# Side-chain swaps in a nanobody modelled against a LytTR domain

The starting design was a 122-residue nanobody, modelled with its framework and all three CDR loops against the LytTR family transcriptional regulator DNA-binding domain-containing protein of Aquirufa antheringensis. No affinities were measured: both the structures and the outcomes below are predictions.

Target sequence: MFVKDGFLFNRMSLRIKINDILWIKGLGNYSILILKNGRTYTSSRTLKVFELLLKEHGFIRPSKFSLVNLAYVIMPSKTPVSILQLKPTLEKIPVSRRRHAEIANLLLQYNS

Starting nanobody: QVQLQESGGGLVQAGGSLRLSCAVSGSGFNIQKMDWYRQAPGKQRELVASLLKDDIIVYADSVKGRFTITRDNAKNTVYLQMNSLKPEDTAVYYCHAFVNYKSSRFGFRNYWGQGTQVTVSS

In silico complex, binder last:
Amino acid sequence: MFVKDGFLFNRMSLRIKINDILWIKGLGNYSILILKNGRTYTSSRTLKVFELLLKEHGFIRPSKFSLVNLAYVIMPSKTPVSILQLKPTLEKIPVSRRRHAEIANLLLQYNS
Amino acid sequence: QVQLQESGGGLVQAGGSLRLSCAVSGSGFNIQKMDWYRQAPGKQRELVASLLKDDIIVYADSVKGRFTITRDNAKNTVYLQMNSLKPEDTAVYYCHAFVNYKSSRFGFRNYWGQGTQVTVSS
Repeated sequence: MFVKDGFLFNRMSLRIKINDILWIKGLGNYSILILKNGRTYTSSRTLKVFELLLKEHGFIRPSKFSLVNLAYVIMPSKTPVSILQLKPTLEKIPVSRRRHAEIANLLLQYNS
Repeated sequence: QVQLQESGGGLVQAGGSLRLSCAVSGSGFNIQKMDWYRQAPGKQRELVASLLKDDIIVYADSVKGRFTITRDNAKNTVYLQMNSLKPEDTAVYYCHAFVNYKSSRFGFRNYWGQGTQVTVSS
């Protein structure tokens, strides 16, 4: 269940804050939330459902397999942007070829 | 419009210290993270330090223990205290801010400063 600042799991016994989510991995019909503290949680919601729920919270979709919190992305300096690196672990998230231009436009703005 | 203004760069001897400042001007936004990046001639820009809104701090391995990032939320300003400077720290240092506008469904914006030169002589 989505609530103002996060998600409730296990019949409301577990609350995950949006700011704690590093990225979300899509795996078939379910998703794995990967948190900044290294913990993971499995959800029966698809990645597309999370994309819609998090639309206004700074998450981007570099591929059909990943949804990434921009707050944790190391900003790239050059095209093509084919890999997103996350802090603090330097996790590497691929960007699908068809999304290279969109992701580059989002992340490579100078002197805006 | 959001603008970032860096200050505090300059020439310093190895072993010395500098304090960089980055002031974020403008209104109507929440800062999600503030970062320092650096770029030496002929090299790719690299992350130096990052401060996320939940006080999560990340440092590049090469600066851990020597550099400290802090902020003053009342002034929307981030600082980079650089101690025990080495010639390899010589670079243009860039401030970066990732913000979310309060009154809009726009999503997020990235802003960069113009950079400030730090030169460490041996």

Residues are numbered sequentially along each chain, without an antibody numbering scheme. The binder's Y37, H96, N110 and W112 gathered around target M75, while its F98 lay on target L70 and A71. Target K87, on a strand, formed a salt bridge with binder D35 and a hydrogen bond with binder S50, and also lay near the like charge of binder K33. CDR2 reached target K36, Y72 and P88. Each mutant was made from, and compared with, the best design so far, called the template.

## 1. Position 30 in CDR1

Swapping N to I at position 30 was predicted to destabilize the complex. The asparagine had no steady contact with the target, and the mutant could not be placed with confidence, so contacts did not explain the loss.

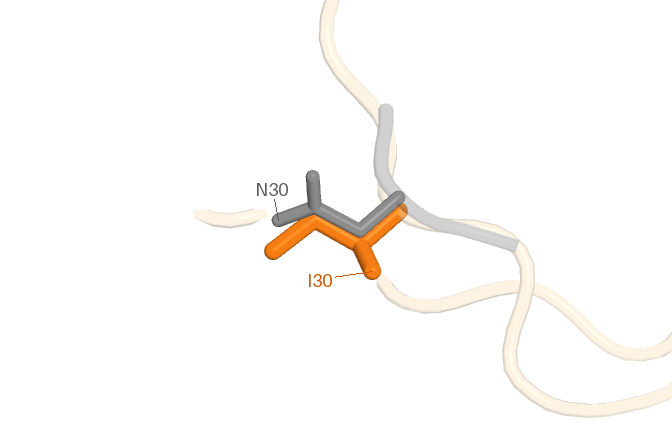
N to I at position 30, overlaid on the template's pose with the old side chain gray and the new one orange; target residues, blue in these close-ups, are too distant to appear. Each close-up shows one of several predicted models, with close polar atoms joined by dashes; only those that persist from model to model count as bonds in the text.

## 2. Position 111 in CDR3

Y to W at position 111 also gave a predicted destabilization. The tyrosine had made no lasting contact, and the bulkier tryptophan left the binding pose uncertain. No lost interaction accounted for this.

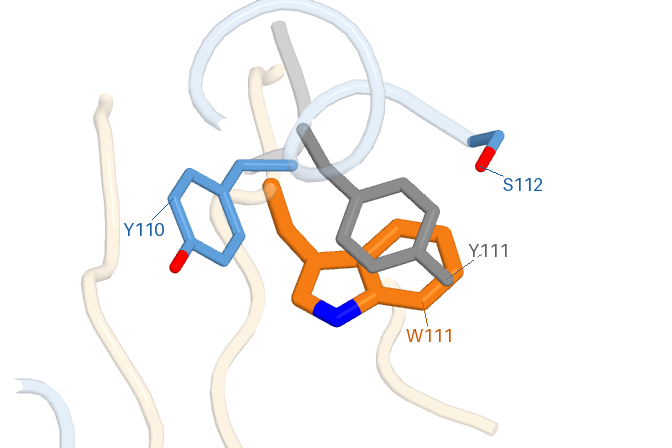
Y to W at position 111, with target Y110 and S112.

## 3. Positions 56 and 100

Together, I to V at position 56 and N to D at position 100 were predicted to destabilize the complex. Binder I56 had rested on target K36, and binder N100 had grazed target E56. Shortening the first could have cost packing, and charging the second could have repelled the glutamate, but the mutant had no reliable pose and neither swap was tested alone.

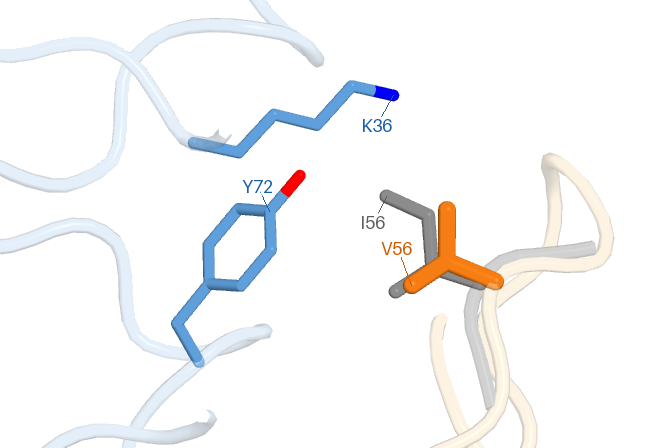
I to V at position 56, overlaid on the template's pose, with target K36 and Y72.

## 4. Position 58 in CDR2

With V to E at position 58, predicted stability was about unchanged. The valine had packed against target K87 and P88, whereas the glutamate only brushed P88 and formed no salt bridge with the lysine. Binder S50 also lost its packing on K87. The template was retained.

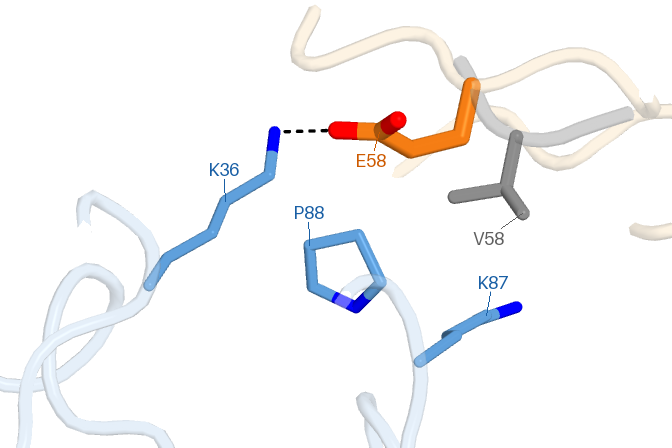
V to E at position 58, with target K36, K87 and P88.

## 5. Position 35

The swap of D to F at position 35 was predicted to destabilize the complex. The aspartate had formed a salt bridge with target K87, which an uncharged ring cannot supply. Losing that pairing was a plausible cause, although the mutant's own placement was unresolved.

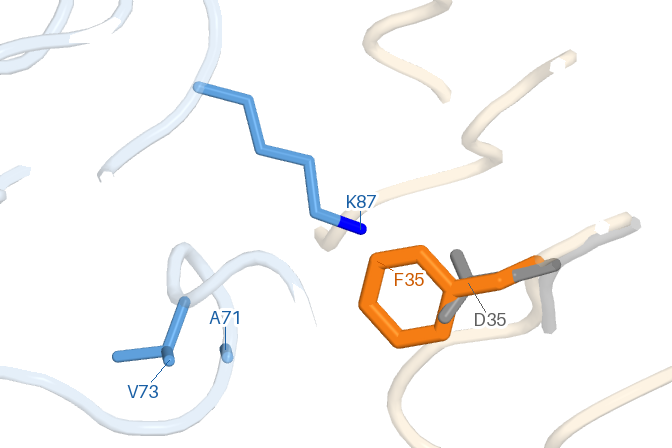
D to F at position 35, overlaid on the template's pose, with target A71, V73 and K87.

## 6. Positions 50 and 105

A mutant combining S to Y at position 50 with R to H at position 105 was predicted to form a less stable complex. Binder S50 had packed against and hydrogen-bonded to target K87, while binder R105 had only skimmed target E56. Tyrosine may have crowded the lysine, but no dependable pose emerged, and this mutant could not separate the two swaps.

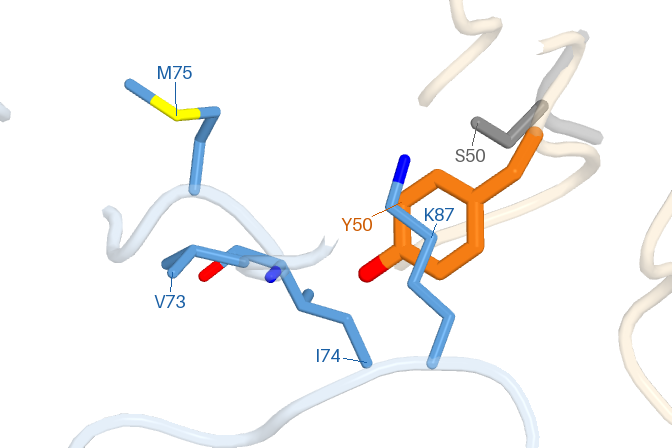
S to Y at position 50, overlaid on the template's pose, with target V73, I74, M75 and K87.

## 7. Position 105 in CDR3

R to P at position 105 was predicted to destabilize the complex. The arginine's contact with target E56 had been marginal, and the mutant's pose was uncertain. Proline removes a positive charge and restricts the backbone, and either change could have mattered.

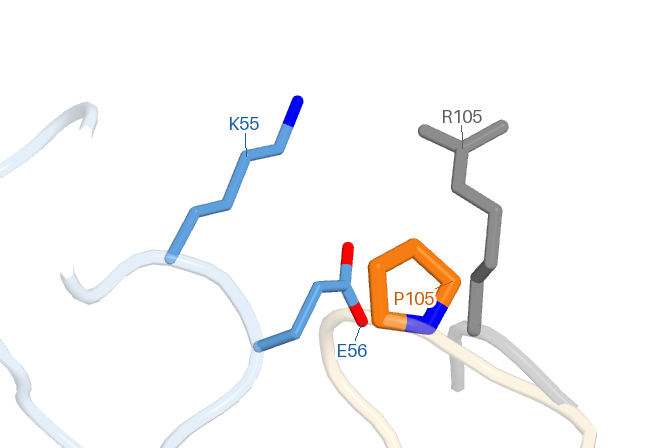
R to P at position 105, overlaid on the template's pose, with target K55 and E56.

## 8. Position 58 in CDR2

Predicted stability fell with V to M at position 58. The valine had lain against target K87 and P88, and no trustworthy model showed where the methionine went. Since glutamate had been tolerated here, neither added length nor the loss of valine's packing offered a sufficient explanation.

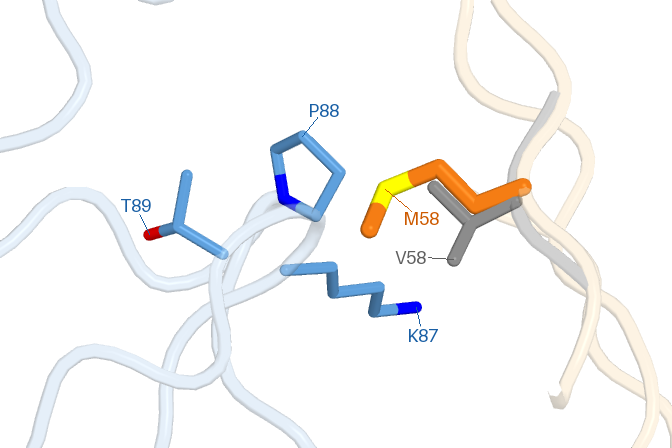
V to M at position 58, overlaid on the template's pose, with target K87, P88 and T89.

## 9. Position 105 in CDR3

On its own, R to H at position 105 was predicted to destabilize the complex. The pose was again unresolved. Histidine and proline both lack arginine's long, positive side chain, suggesting that its charge near target E56 mattered despite the slight contact. The result also meant that the loss in mutant 6 could not be assigned to position 50.

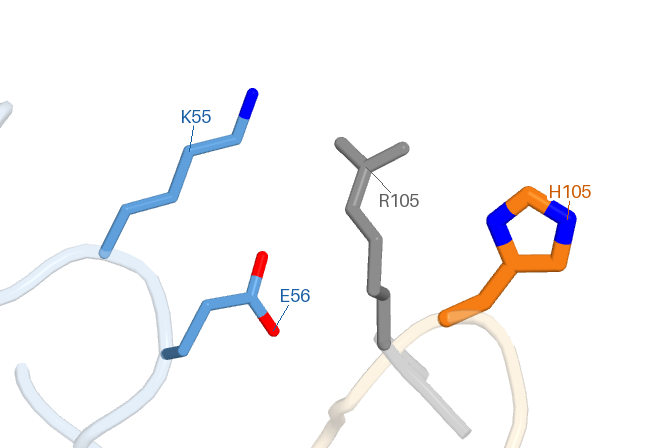
R to H at position 105, overlaid on the template's pose, with target K55 and E56.

## 10. Position 53 in CDR2

K to S at position 53 was predicted to stabilize the complex. The lysine had scarcely reached target N19, in a helix, whereas the serine hydrogen-bonded to it. A short hydroxyl side chain may have suited this amide better than a long, flexible cation. This mutant became the template.

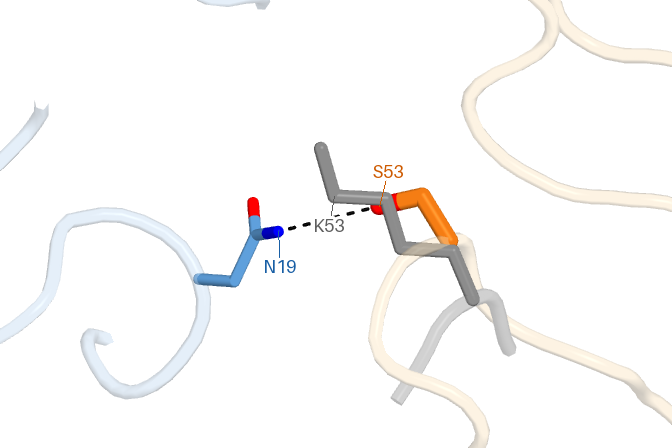
K to S at position 53, with target N19.

## 11. Position 104 in CDR3

Swapping S to I at position 104 neither stabilized nor destabilized the modelled complex appreciably. Neither side chain held a steady contact with the target. Nearby, binder R105 gained packing on target E56 and binder F106 on target K55, without evident benefit. The swap was not kept.

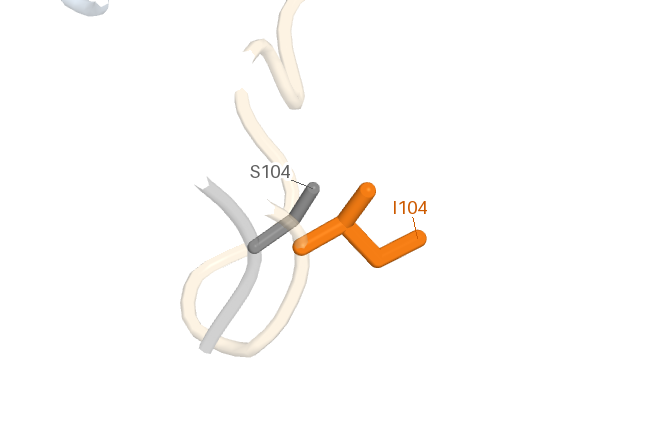
S to I at position 104, with the old binder overlaid on the new pose and no target residue near enough to draw.

## 12. Position 33 in CDR1

K to V at position 33 was predicted to stabilize the complex by a large margin. The lysine had packed on target A71 and hydrogen-bonded to the backbone of V73. The valine packed on both A71 and Y72, and the pose shifted. Binder Q32 now lay against target A71 and hydrogen-bonded to N19 and Y72.

The shift cost binder D54 its salt bridge with target K36, but also took it away from the like charge of target D20. Binder N110 lost a hydrogen bond to the backbone of target L106. A compact nonpolar group probably fitted the A71 and Y72 surface better, and removing a positive charge seen near target K87 in the starting design may have helped. This mutant became the template.

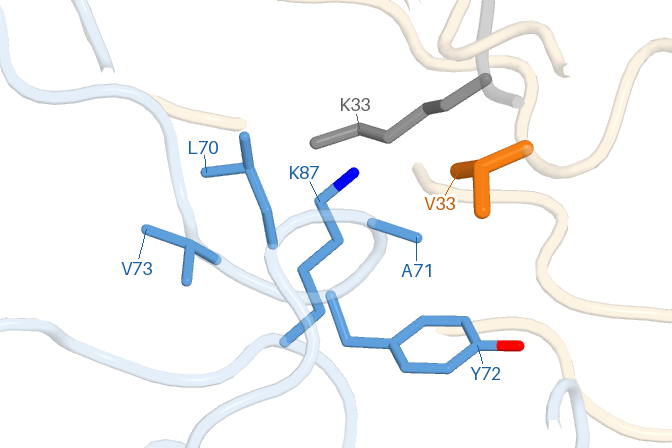
K to V at position 33, with target L70, A71, Y72, V73 and K87.

## 13. Position 96 in CDR3

H to Y at position 96 left predicted stability much as it was. Both rings packed on target M75, suggesting that either could cover the methionine. Binder N110 exchanged its packing on M75 for a hydrogen bond to the backbone of target N111, and binder Q32 lost its bond to target N19. The histidine stayed.

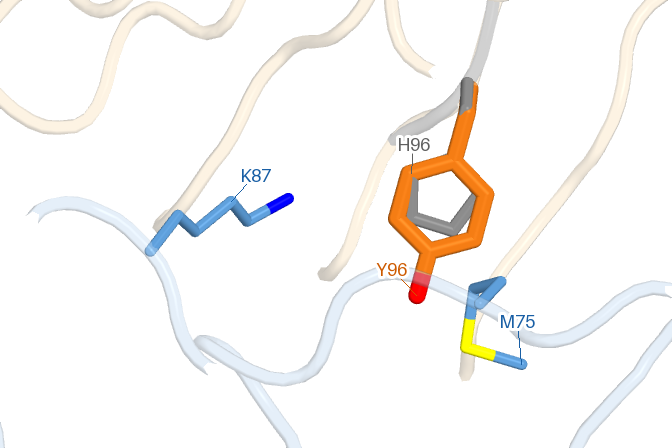
H to Y at position 96, with target M75 and K87.

## 14. Positions 58 and 106

The pairing of V to Y at position 58 with F to N at position 106 was predicted to stabilize the complex. Binder V58 had packed only on target P88 in this template, whereas the tyrosine also reached L90. Binder F106 had lacked a steady partner, but the asparagine settled against target E56. Binder R105 gained packing on E56 too, as did binder L47 on target K87, while binder Q32 lost its hydrogen bond to target Y72.

A broad, rigid ring plausibly suited the proline and leucine, and a polar amide the glutamate, but neither swap could be credited alone. Both were carried into the new template.

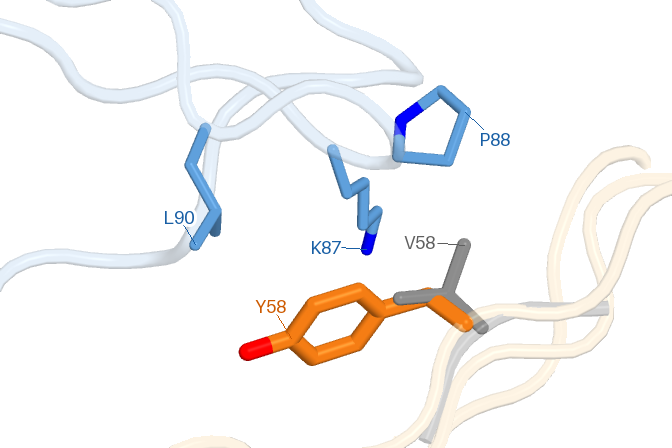
V to Y at position 58, with target K87, P88 and L90.

## 15. Position 108 in CDR3

F to Y at position 108 made little difference to predicted stability. Either ring lay against target H57, G58 and Y110, and the added hydroxyl found no partner on the target. Binder Q32 regained its bond to target Y72, while binder R109 lost packing on target Y110. The template was unchanged.

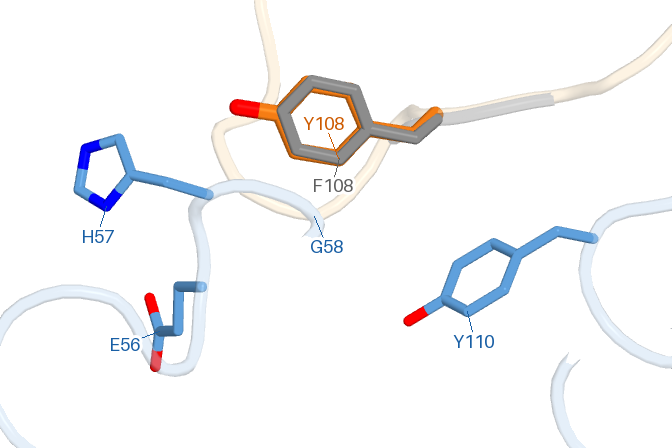
F to Y at position 108, with target E56, H57, G58 and Y110.

## 16. Positions 32 and 52

Combining Q to I at position 32 with L to I at position 52 was roughly neutral for predicted stability. Binder Q32 had hydrogen-bonded to target N19 and packed on N19 and A71, whereas I32 only grazed A71 and Y72. Binder I52 kept the leucine's packing on target Y72, K87 and P88 but lost both packing and a backbone hydrogen bond with K36.

Binder N106 gained a hydrogen bond to target Y110, while binder Y37 and R109 lost packing on target M75 and Y110, respectively. The contacts did not explain why these losses cost so little. Neither swap was kept.

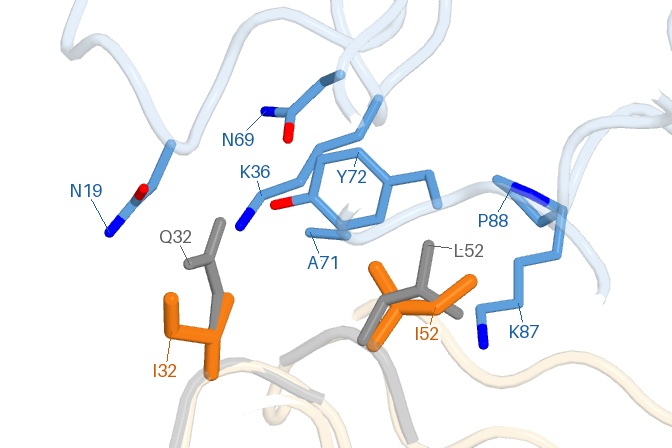
L to I at position 52 and Q to I at position 32, with target N19, K36, A71, Y72, K87 and P88 among the residues drawn.

## 17. Position 111 in CDR3

After Y to L at position 111, the complex was predicted to be about as stable as before. The tyrosine had by now come to rest on target S112, which the leucine hardly reached. Binder Q32 and R105 also lost packing on target A71 and E56, respectively. The contact with S112 thus appeared dispensable, but the template was retained.

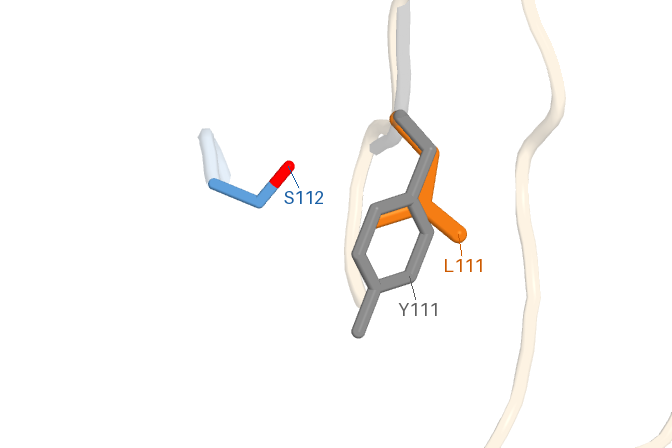
Y to L at position 111, with target S112.

## What the predictions favored

The best design was mutant 14, carrying K to V at position 33, K to S at position 53, V to Y at position 58 and F to N at position 106. Its interface was modelled with confidence, and it was predicted to form a far more stable complex than the starting design.

Final nanobody: QVQLQESGGGLVQAGGSLRLSCAVSGSGFNIQVMDWYRQAPGKQRELVASLLSDDIIYYADSVKGRFTITRDNAKNTVYLQMNSLKPEDTAVYYCHAFVNYKSSRNGFRNYWGQGTQVTVSS

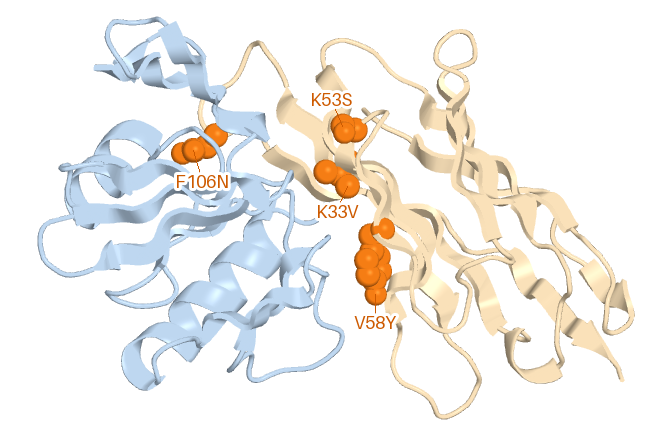
The final complex, with the target pale blue, the binder pale orange and the side chains that differ from the start as orange spheres.

The predictions favored a compact nonpolar residue at binder position 33, against target A71 and Y72, most clearly of all. Serine was preferred to lysine at position 53, although its bond to target N19 did not persist in the final model, where binder Q32 bonded to that residue. Tyrosine at position 58, over target P88 and L90, and asparagine at position 106, beside target E56, were favored as a pair.

Around these positions, the modelled interface relied on binder D35 opposite target K87, R105 opposite target E56, and aliphatic residues at positions 52 and 56 near target P88. Binder Y37, H96 and W112 covered target M75, and binder F98 covered target L70 and A71. Either ring tested served at positions 96 and 108.

The predictions argued against giving up the charges at positions 35 and 105, and against I at position 30, M at position 58 or W at position 111, although those mutants lacked reliable poses. Overall, they favored nonpolar and aromatic cover for the target's hydrophobic patches, with opposite charges kept beside its K87 and E56.